Design review of a nanobody against an SRPBCC domain-containing protein

The site on this SRPBCC domain-containing protein, from the Bacteroidota/Chlorobiota group, mixes charged and greasy chemistry. Acidic side chains and lysines lie close to leucines, isoleucines and a methionine, so a binder has to cover hydrocarbon without stranding the polar groups beside it. All structures and outcomes here are computed predictions, and none has been tested by experiment.

Target sequence: MGSIRHILHINRNIEDVKSAILEKDHLISWYTNDITIKDIESNKMEFKFGDISATALITLDANIIEWKYVDSTFEMLIGNSLTFTLEEKENKTRVLAEQNGFDLESDMCANFNFSLGKYLESLRQYLQYGDKEGWGCEDYRS

Starting nanobody (VHH, 114 residues): DVQLQESGGGLVQAGGSLRLSCAASGSILSMDTLGWWRQAPGKEREFVARIYLQNLIDLADSVKGRFTISIDSAENTLALQMNRLKPEDTAVYYCFAKNDNDYWGQGTQVTVSS

Predicted complex (target, then binder):
Amino acid sequence: MGSIRHILHINRNIEDVKSAILEKDHLISWYTNDITIKDIESNKMEFKFGDISATALITLDANIIEWKYVDSTFEMLIGNSLTFTLEEKENKTRVLAEQNGFDLESDMCANFNFSLGKYLESLRQYLQYGDKEGWGCEDYRS
Amino acid sequence: DVQLQESGGGLVQAGGSLRLSCAASGSILSMDTLGWWRQAPGKEREFVARIYLQNLIDLADSVKGRFTISIDSAENTLALQMNRLKPEDTAVYYCFAKNDNDYWGQGTQVTVSS
Repeated sequence: MGSIRHILHINRNIEDVKSAILEKDHLISWYTNDITIKDIESNKMEFKFGDISATALITLDANIIEWKYVDSTFEMLIGNSLTFTLEEKENKTRVLAEQNGFDLESDMCANFNFSLGKYLESLRQYLQYGDKEGWGCEDYRS
Repeated sequence: DVQLQESGGGLVQAGGSLRLSCAASGSILSMDTLGWWRQAPGKEREFVARIYLQNLIDLADSVKGRFTISIDSAENTLALQMNRLKPEDTAVYYCFAKNDNDYWGQGTQVTVSS
């Protein structure tokens, strides 16, 4: 079992990057336009991509954001996490995204690797240029 | 359409404490993000503290250990407890709330004398 890892650099301060990853108002632009806050007191968000869904328990510890999956149409995600580790230098933010729980030799891992990379680029384009390329958005790249 | 009103600012000696309060005309619990920003003379507005989803707390490094942010849902207010104040904390402090729209208060002056 291993982790998919992506590093990207975003020309925005860390507070803007945190907001984009934590707030539904931003997530609907770069990730998916179909989000439900399940229980605001327990920090759960459900992300839907048509028939595909995942529900994450969201935590923030300093500059580390964790989406821990508690439910999903992909059963292998349950109990695993997508983690964003943020580092700011000179008003730019380095993002290390790590998604654990994969058999790195599997086609499933290869598919998630590409999809995660696609959505992380969507995040960068959204933050830097305001592009709205999330699933279900007009400019989504299918 | 949400109005935010700060109170509790004033003049305080270094090492002292102040508690800022922010009252909202709409439900504070309907907001995705709540927080405090500040602006010192001649500087840009800077982040101080915020709460995402009512309980994920983030604090600027310069105020960690000294400031505490909290929600009083019964009173529909956001609070900032500021302890061990320093002259560099002198600024206008703004309440912030966000859902589909951004809402800012008018600001309250905090002045810390040496």

Residues are numbered sequentially along each chain, without an antibody numbering scheme. In the starting model, the binder's CDR2 reaches from the target's helical Glu15, Lys18 and Ser19 to its strand residues Met45, Ile58 and Leu60. Thr33 in the binder's CDR1 hydrogen-bonds to target Glu23, and Lys98 in CDR3 forms salt bridges with target Glu23 and Asp25. Each step makes a replacement in the parent sequence, meaning the best design up to that point.

Step 1. Leu56Thr, in CDR2, appears to compromise predicted binding severely. The binder's Leu56 rests against target Asn43 and Ile58, whereas the threonine variant cannot be placed on the target with confidence. Threonine is shorter and carries a hydroxyl, so it probably fails to supply the nonpolar reach that Ile58 calls for. Leucine stays.

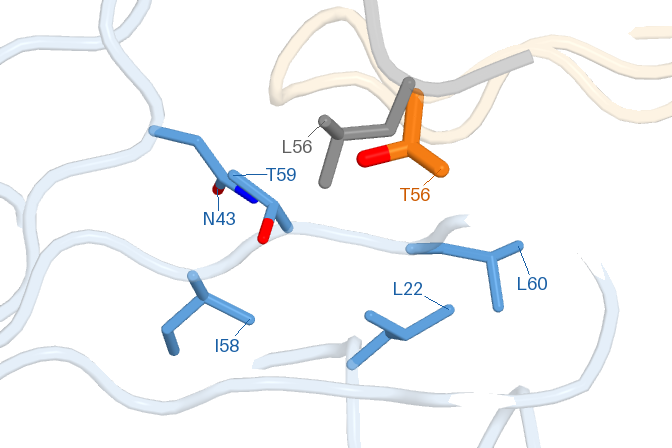
Leu56Thr beside target Asn43, Ile58 and Leu60, with the old side chain in gray, the new one in orange and target residues in blue. In every panel, a dashed line is a polar contact in that particular model; the text follows the consensus of the predictions, so the two can differ.

Step 2. For Arg50Phe, also in CDR2, predicted binding is far lower. The binder's Arg50 lies along target Glu15 and hydrogen-bonds to both the Glu15 backbone and Ser19. Phenylalanine offers bulk but no hydrogen-bond donor, which likely explains why no reliable complex emerges. Arginine is kept.

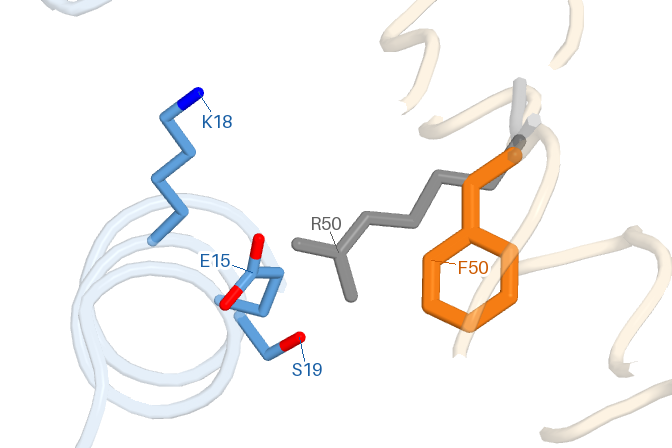
Arg50Phe beside target Glu15, Lys18 and Ser19.

Step 3. In the Tyr52Phe variant, the binder's modelled hold on the target is much stronger. This CDR2 ring keeps its contacts with target Leu22, Glu23 and Leu60 and adds Ser19. Nearby, the binder's Leu53 gains a backbone hydrogen bond to target Ser42, while its Leu56 trades target Asn43 for Leu60 and its Asn55 loses a hydrogen bond to Asn43. The tyrosine hydroxyl had no evident partner, so removing it plausibly lets the ring settle against the leucines without burying a polar group. This variant becomes the parent sequence.

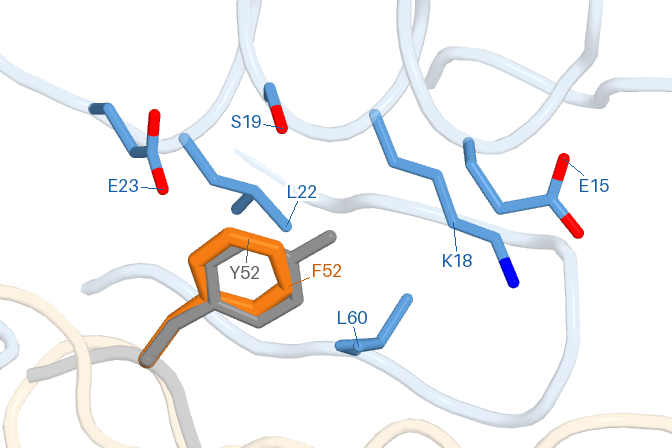
Tyr52Phe among target Ser19, Leu22, Glu23 and Leu60.

Step 4. The binder carrying Leu53Phe, in CDR2, is predicted to bind far less well than the parent sequence. Its Leu53 fits among target Ser42, Asn43, Met45 and Ile58. Phenylalanine retains Asn43 and Met45 and reaches Ile40, but gives up Ile58 and Ser42, including the backbone hydrogen bond. Both side chains are hydrophobic, which suggests that a flat, larger ring is the wrong shape here. Leucine remains.

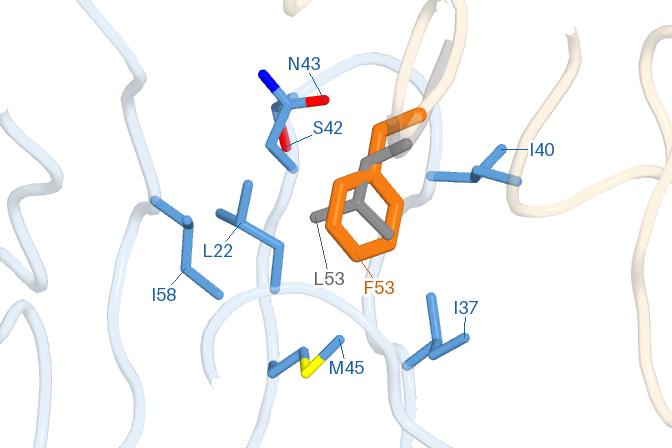
Leu53Phe with target Ile40, Ser42, Asn43, Met45 and Ile58.

Step 5. Owing to Gln54Asn, in CDR2, the modelled complex weakens. The binder's glutamine touches target Ser42, while the shorter asparagine hydrogen-bonds to the backbone of target Ile40. The binder's Leu53 also loses its bond to Ser42. One hydrogen bond is exchanged for another, and the contacts do not clearly account for the decline. The replacement is dropped.

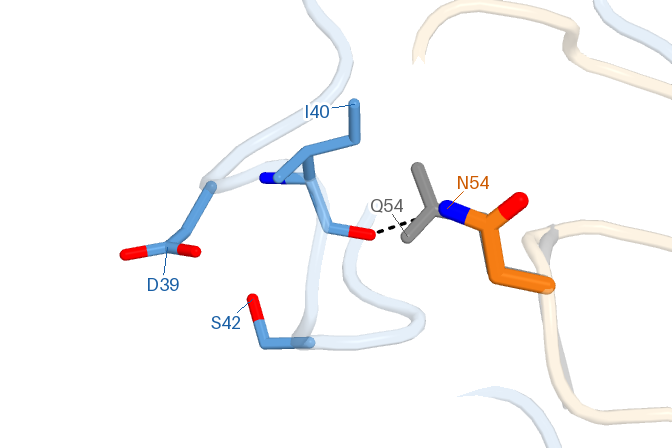
Gln54Asn near target Asp39, Ile40 and Ser42.

Step 6. The Gln54His variant is expected to bind about as tightly as the parent sequence. Histidine leans on target Ile40 in place of Ser42, with no other change noted at the interface. The two contacts seem to be worth about the same, and glutamine is retained.

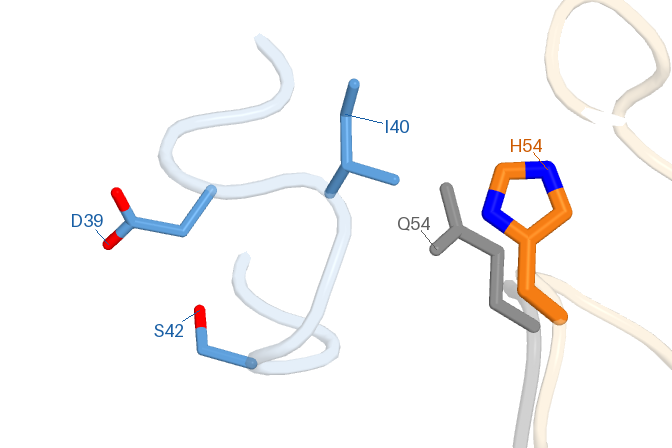
Gln54His near target Asp39, Ile40 and Ser42.

Step 7. Ile57Val, in CDR2, appears neutral for predicted binding. Either side chain only grazes target Leu60, so the missing carbon probably has little to do at the interface. The loop does adjust: binder Asn55 and Leu56 regain their contacts with target Asn43, and binder Leu53 loses its hydrogen bond to target Ser42. That bond is evidently dispensable, and the parent sequence stands.

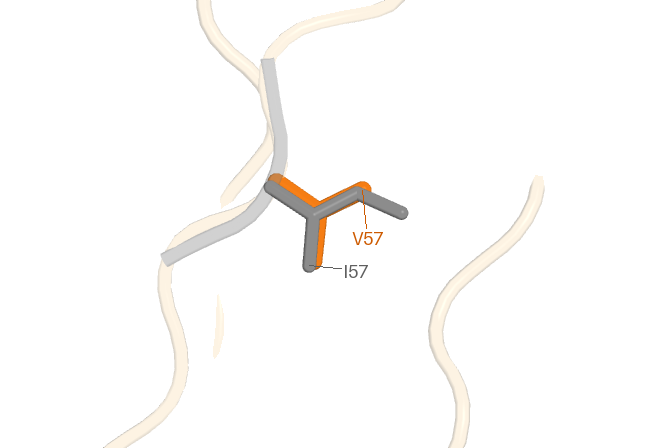
Ile57Val, with no target residue near enough to be drawn.

Step 8. For Gln54Gly, predicted binding is steady. Glycine gives up the contact with target Ser42 and scarcely reaches Ile40. The binder's Asn55 now hydrogen-bonds to target Asn43 and the Glu41 backbone, and its Leu56 shifts from target Leu60 to Asn43. Binder Phe52 loses target Ser19, and binder Leu53 its bond to Ser42. Position 54 can apparently do without a side chain, which leaves the asparagine result unexplained. Glutamine is again kept.

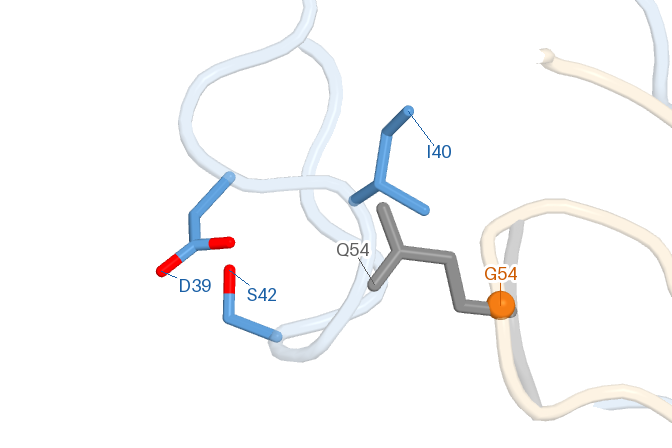
Gln54Gly near target Asp39, Ile40 and Ser42.

Step 9. In the Asn55Leu variant, the binder's computed hold is weaker. The parent's Asn55, in CDR2, only brushes target Asn43. Leucine presses against it more closely, while binder Phe52 loses target Ser19, a loss that was tolerated in step 8. The likelier cost is setting a purely nonpolar side chain against an amide and near backbone groups that accept hydrogen bonds. Asparagine stays.

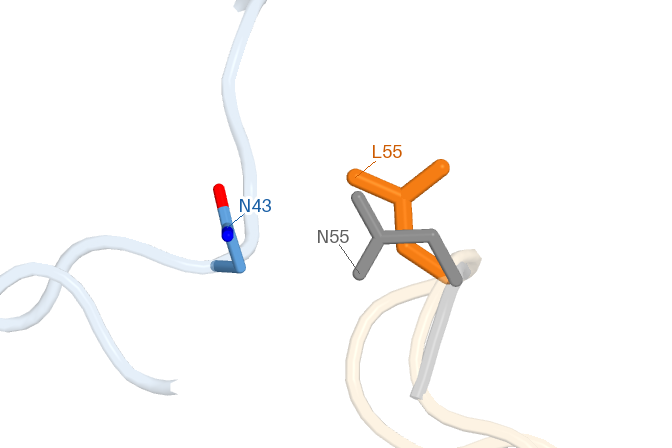
Asn55Leu beside target Asn43.

Step 10. The binder carrying Asn55Asp falls short of the parent sequence in predicted binding. Aspartate turns the faint contact with target Asn43 into a hydrogen bond, and binder Phe52 again loses target Ser19. The new bond brings no net benefit, perhaps because it comes with a negative charge near target Glu41. Like leucine, aspartate also lacks a side-chain hydrogen-bond donor. It is not carried forward.

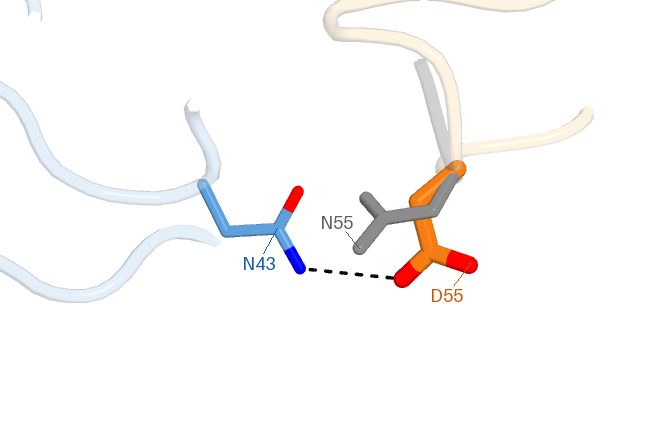
Asn55Asp beside target Asn43.

Step 11. Owing to Arg50Leu, the modelled complex weakens sharply. Leucine might mimic part of the arginine's hydrocarbon stem against target Glu15, but it cannot bond to that residue's backbone or to Ser19. No dependable binding geometry is found, suggesting that nonpolar contact is insufficient here. Arginine is retained.

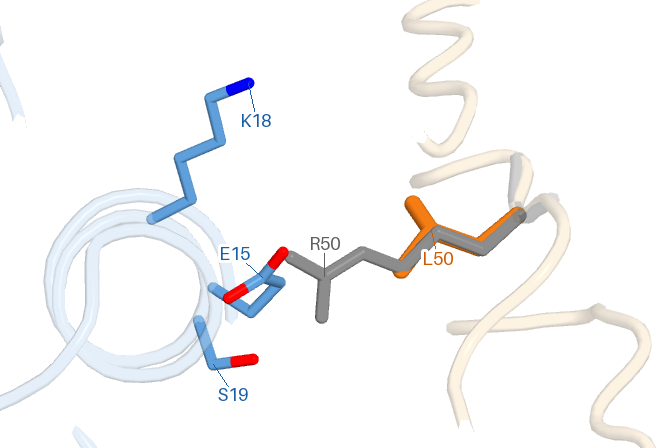
Arg50Leu overlaid on the parent's pose, with target Glu15, Lys18 and Ser19.

Step 12. The Arg50Glu variant is predicted to bind far less tightly than the parent sequence. Glutamate is polar, but it replaces the donors serving target Glu15 and Ser19 with acceptors and brings negative charge to an already acidic surface. The model again settles on no trustworthy arrangement. Polarity alone does not seem to be enough, and the replacement is discarded.

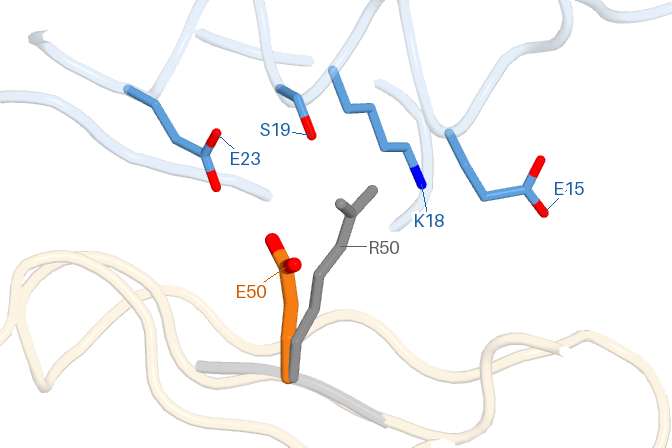
Arg50Glu overlaid on the parent's pose, with target Glu15, Lys18, Ser19 and Glu23.

Step 13. Phe52Leu appears to compromise predicted binding heavily. Leucine keeps only target Glu23, losing Ser19, Leu22 and Leu60. The binder's Leu53 also lets go of target Asn43 and Met45 and loses its bond to Ser42, while binder Asp32 and Asp100 come close to the like-charged target Asp25. The ring probably both spans the leucine patch and seats the neighbouring loop. Phenylalanine stays.

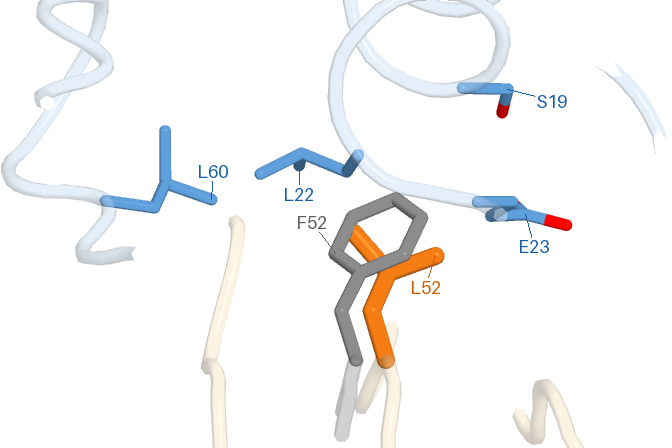
Phe52Leu among target Ser19, Leu22, Glu23 and Leu60.

Step 14. For Arg50Trp, predicted binding is much lower, and the variant has no convincing placement on the target. Tryptophan has a donor, but it is a single NH fixed in a bulky, uncharged ring. It presumably cannot serve both the target's Glu15 backbone and Ser19 as arginine's flexible, positively charged side chain does. The parent sequence is unchanged.

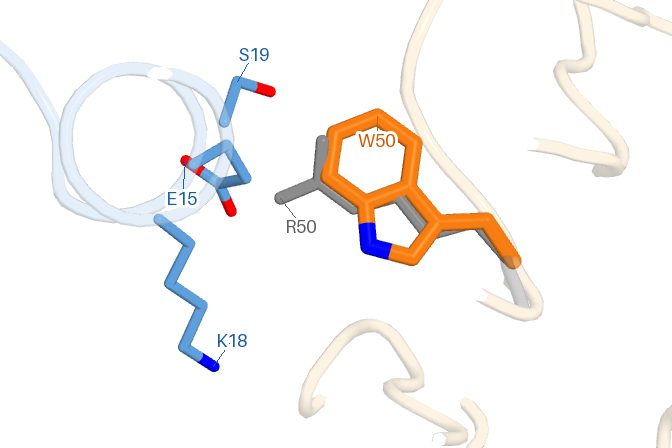
Arg50Trp overlaid on the parent's pose, with target Glu15, Lys18 and Ser19.

Step 15. In the Phe52Gly variant, the binder's predicted hold is far weaker. Glycine removes the whole ring that met target Ser19, Leu22, Glu23 and Leu60, and the model gives no firm position for the binder. Together with the leucine result, this points to a need for a broad hydrophobic face. Phenylalanine is kept.

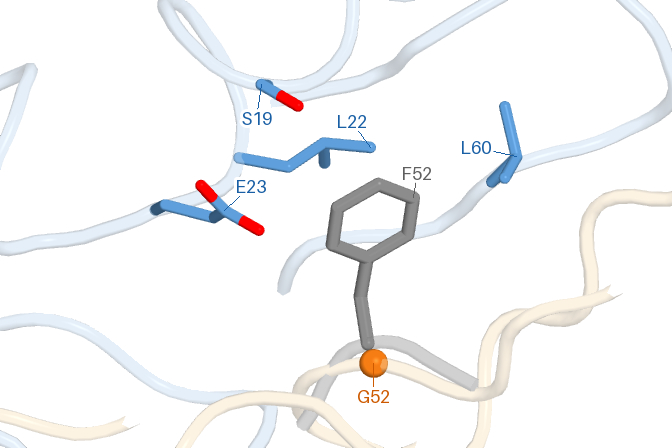
Phe52Gly among target Ser19, Leu22, Glu23 and Leu60.

Step 16. The binder carrying Asp32Tyr, in CDR1, outperforms the parent sequence in predicted binding. Aspartate makes only glancing contact with target Lys24 and Ile37, whereas tyrosine lies against Ile37 and Ile40. The binder's Leu53 and Gln54 also reach Ile40, the Leu53 backbone bond moves from target Ser42 to Asn43, and binder Phe52 loses target Ser19. The gain plausibly comes from covering the isoleucines, though removing an acid near this acidic surface may also help. This variant becomes the parent sequence.

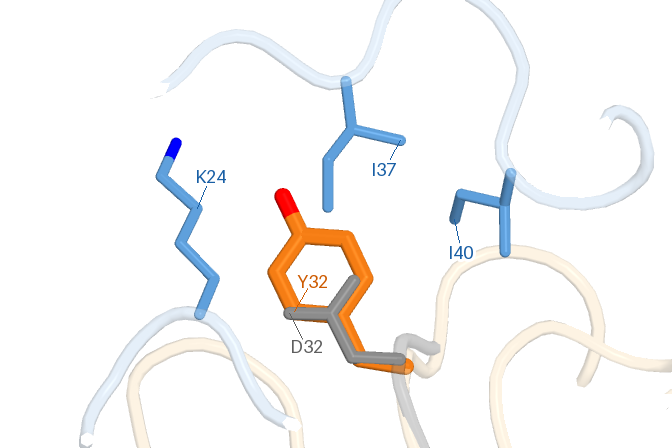
Asp32Tyr near target Lys24, Ile37 and Ile40.

Step 17. With Asn55Arg, the modelled complex stays about as stable as before. In this parent, binder Asn55 hydrogen-bonds to target Asn43 and the Glu41 backbone. Arginine keeps the backbone bond and rests against Asn43, while binder Leu53 loses its backbone bond to Asn43 and binder Leu56 its contact there. Asparagine and arginine can both donate hydrogen bonds, which may separate them from leucine and aspartate, although those were tried in an earlier parent. Asparagine is retained.

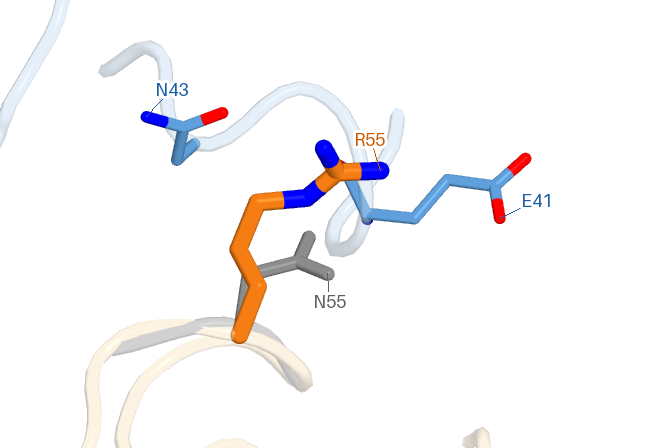
Asn55Arg beside target Glu41 and Asn43.

The best design overall is Tyr52Phe + Asp32Tyr. It is predicted to bind far better than the starting nanobody, and its interface is modelled with confidence.

Final sequence: DVQLQESGGGLVQAGGSLRLSCAASGSILSMYTLGWWRQAPGKEREFVARIFLQNLIDLADSVKGRFTISIDSAENTLALQMNRLKPEDTAVYYCFAKNDNDYWGQGTQVTVSS

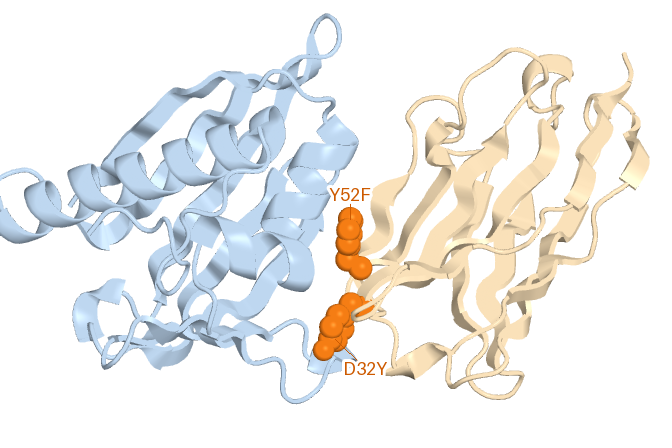
The whole final complex, with the target in pale blue, the binder in pale orange and the side chains of Tyr52Phe + Asp32Tyr as orange spheres.

The predictions favor a binder that pairs a polar anchor with closely fitted hydrophobic groups. Binder position 50 wants arginine, donating hydrogen bonds to the target's Glu15 backbone and Ser19; aromatic, aliphatic and acidic replacements all fare far worse. Position 52 wants phenylalanine over target Leu22 and Leu60, without a hydroxyl and without loss of size. Leucine is favored over phenylalanine at 53, beside target Met45, and over threonine at 56, beside target Ile58. Tyrosine at 32 extends the covered surface to target Ile37 and Ile40.

At the margin, the predictions favor a hydrogen-bond donor at binder position 55, avoiding leucine and aspartate. Position 54 tolerates histidine or glycine but not asparagine, and 57 tolerates valine. The final model also pairs binder Asp58 with target Lys18, binder Lys98 with target Glu23 and Asp25, and binder Thr33 with target Glu23, while binder Phe47 rests on target Glu15. None of these four binder residues was varied, so their worth is untested, as is the possible cost of binder Asp102 lying near target Asp25.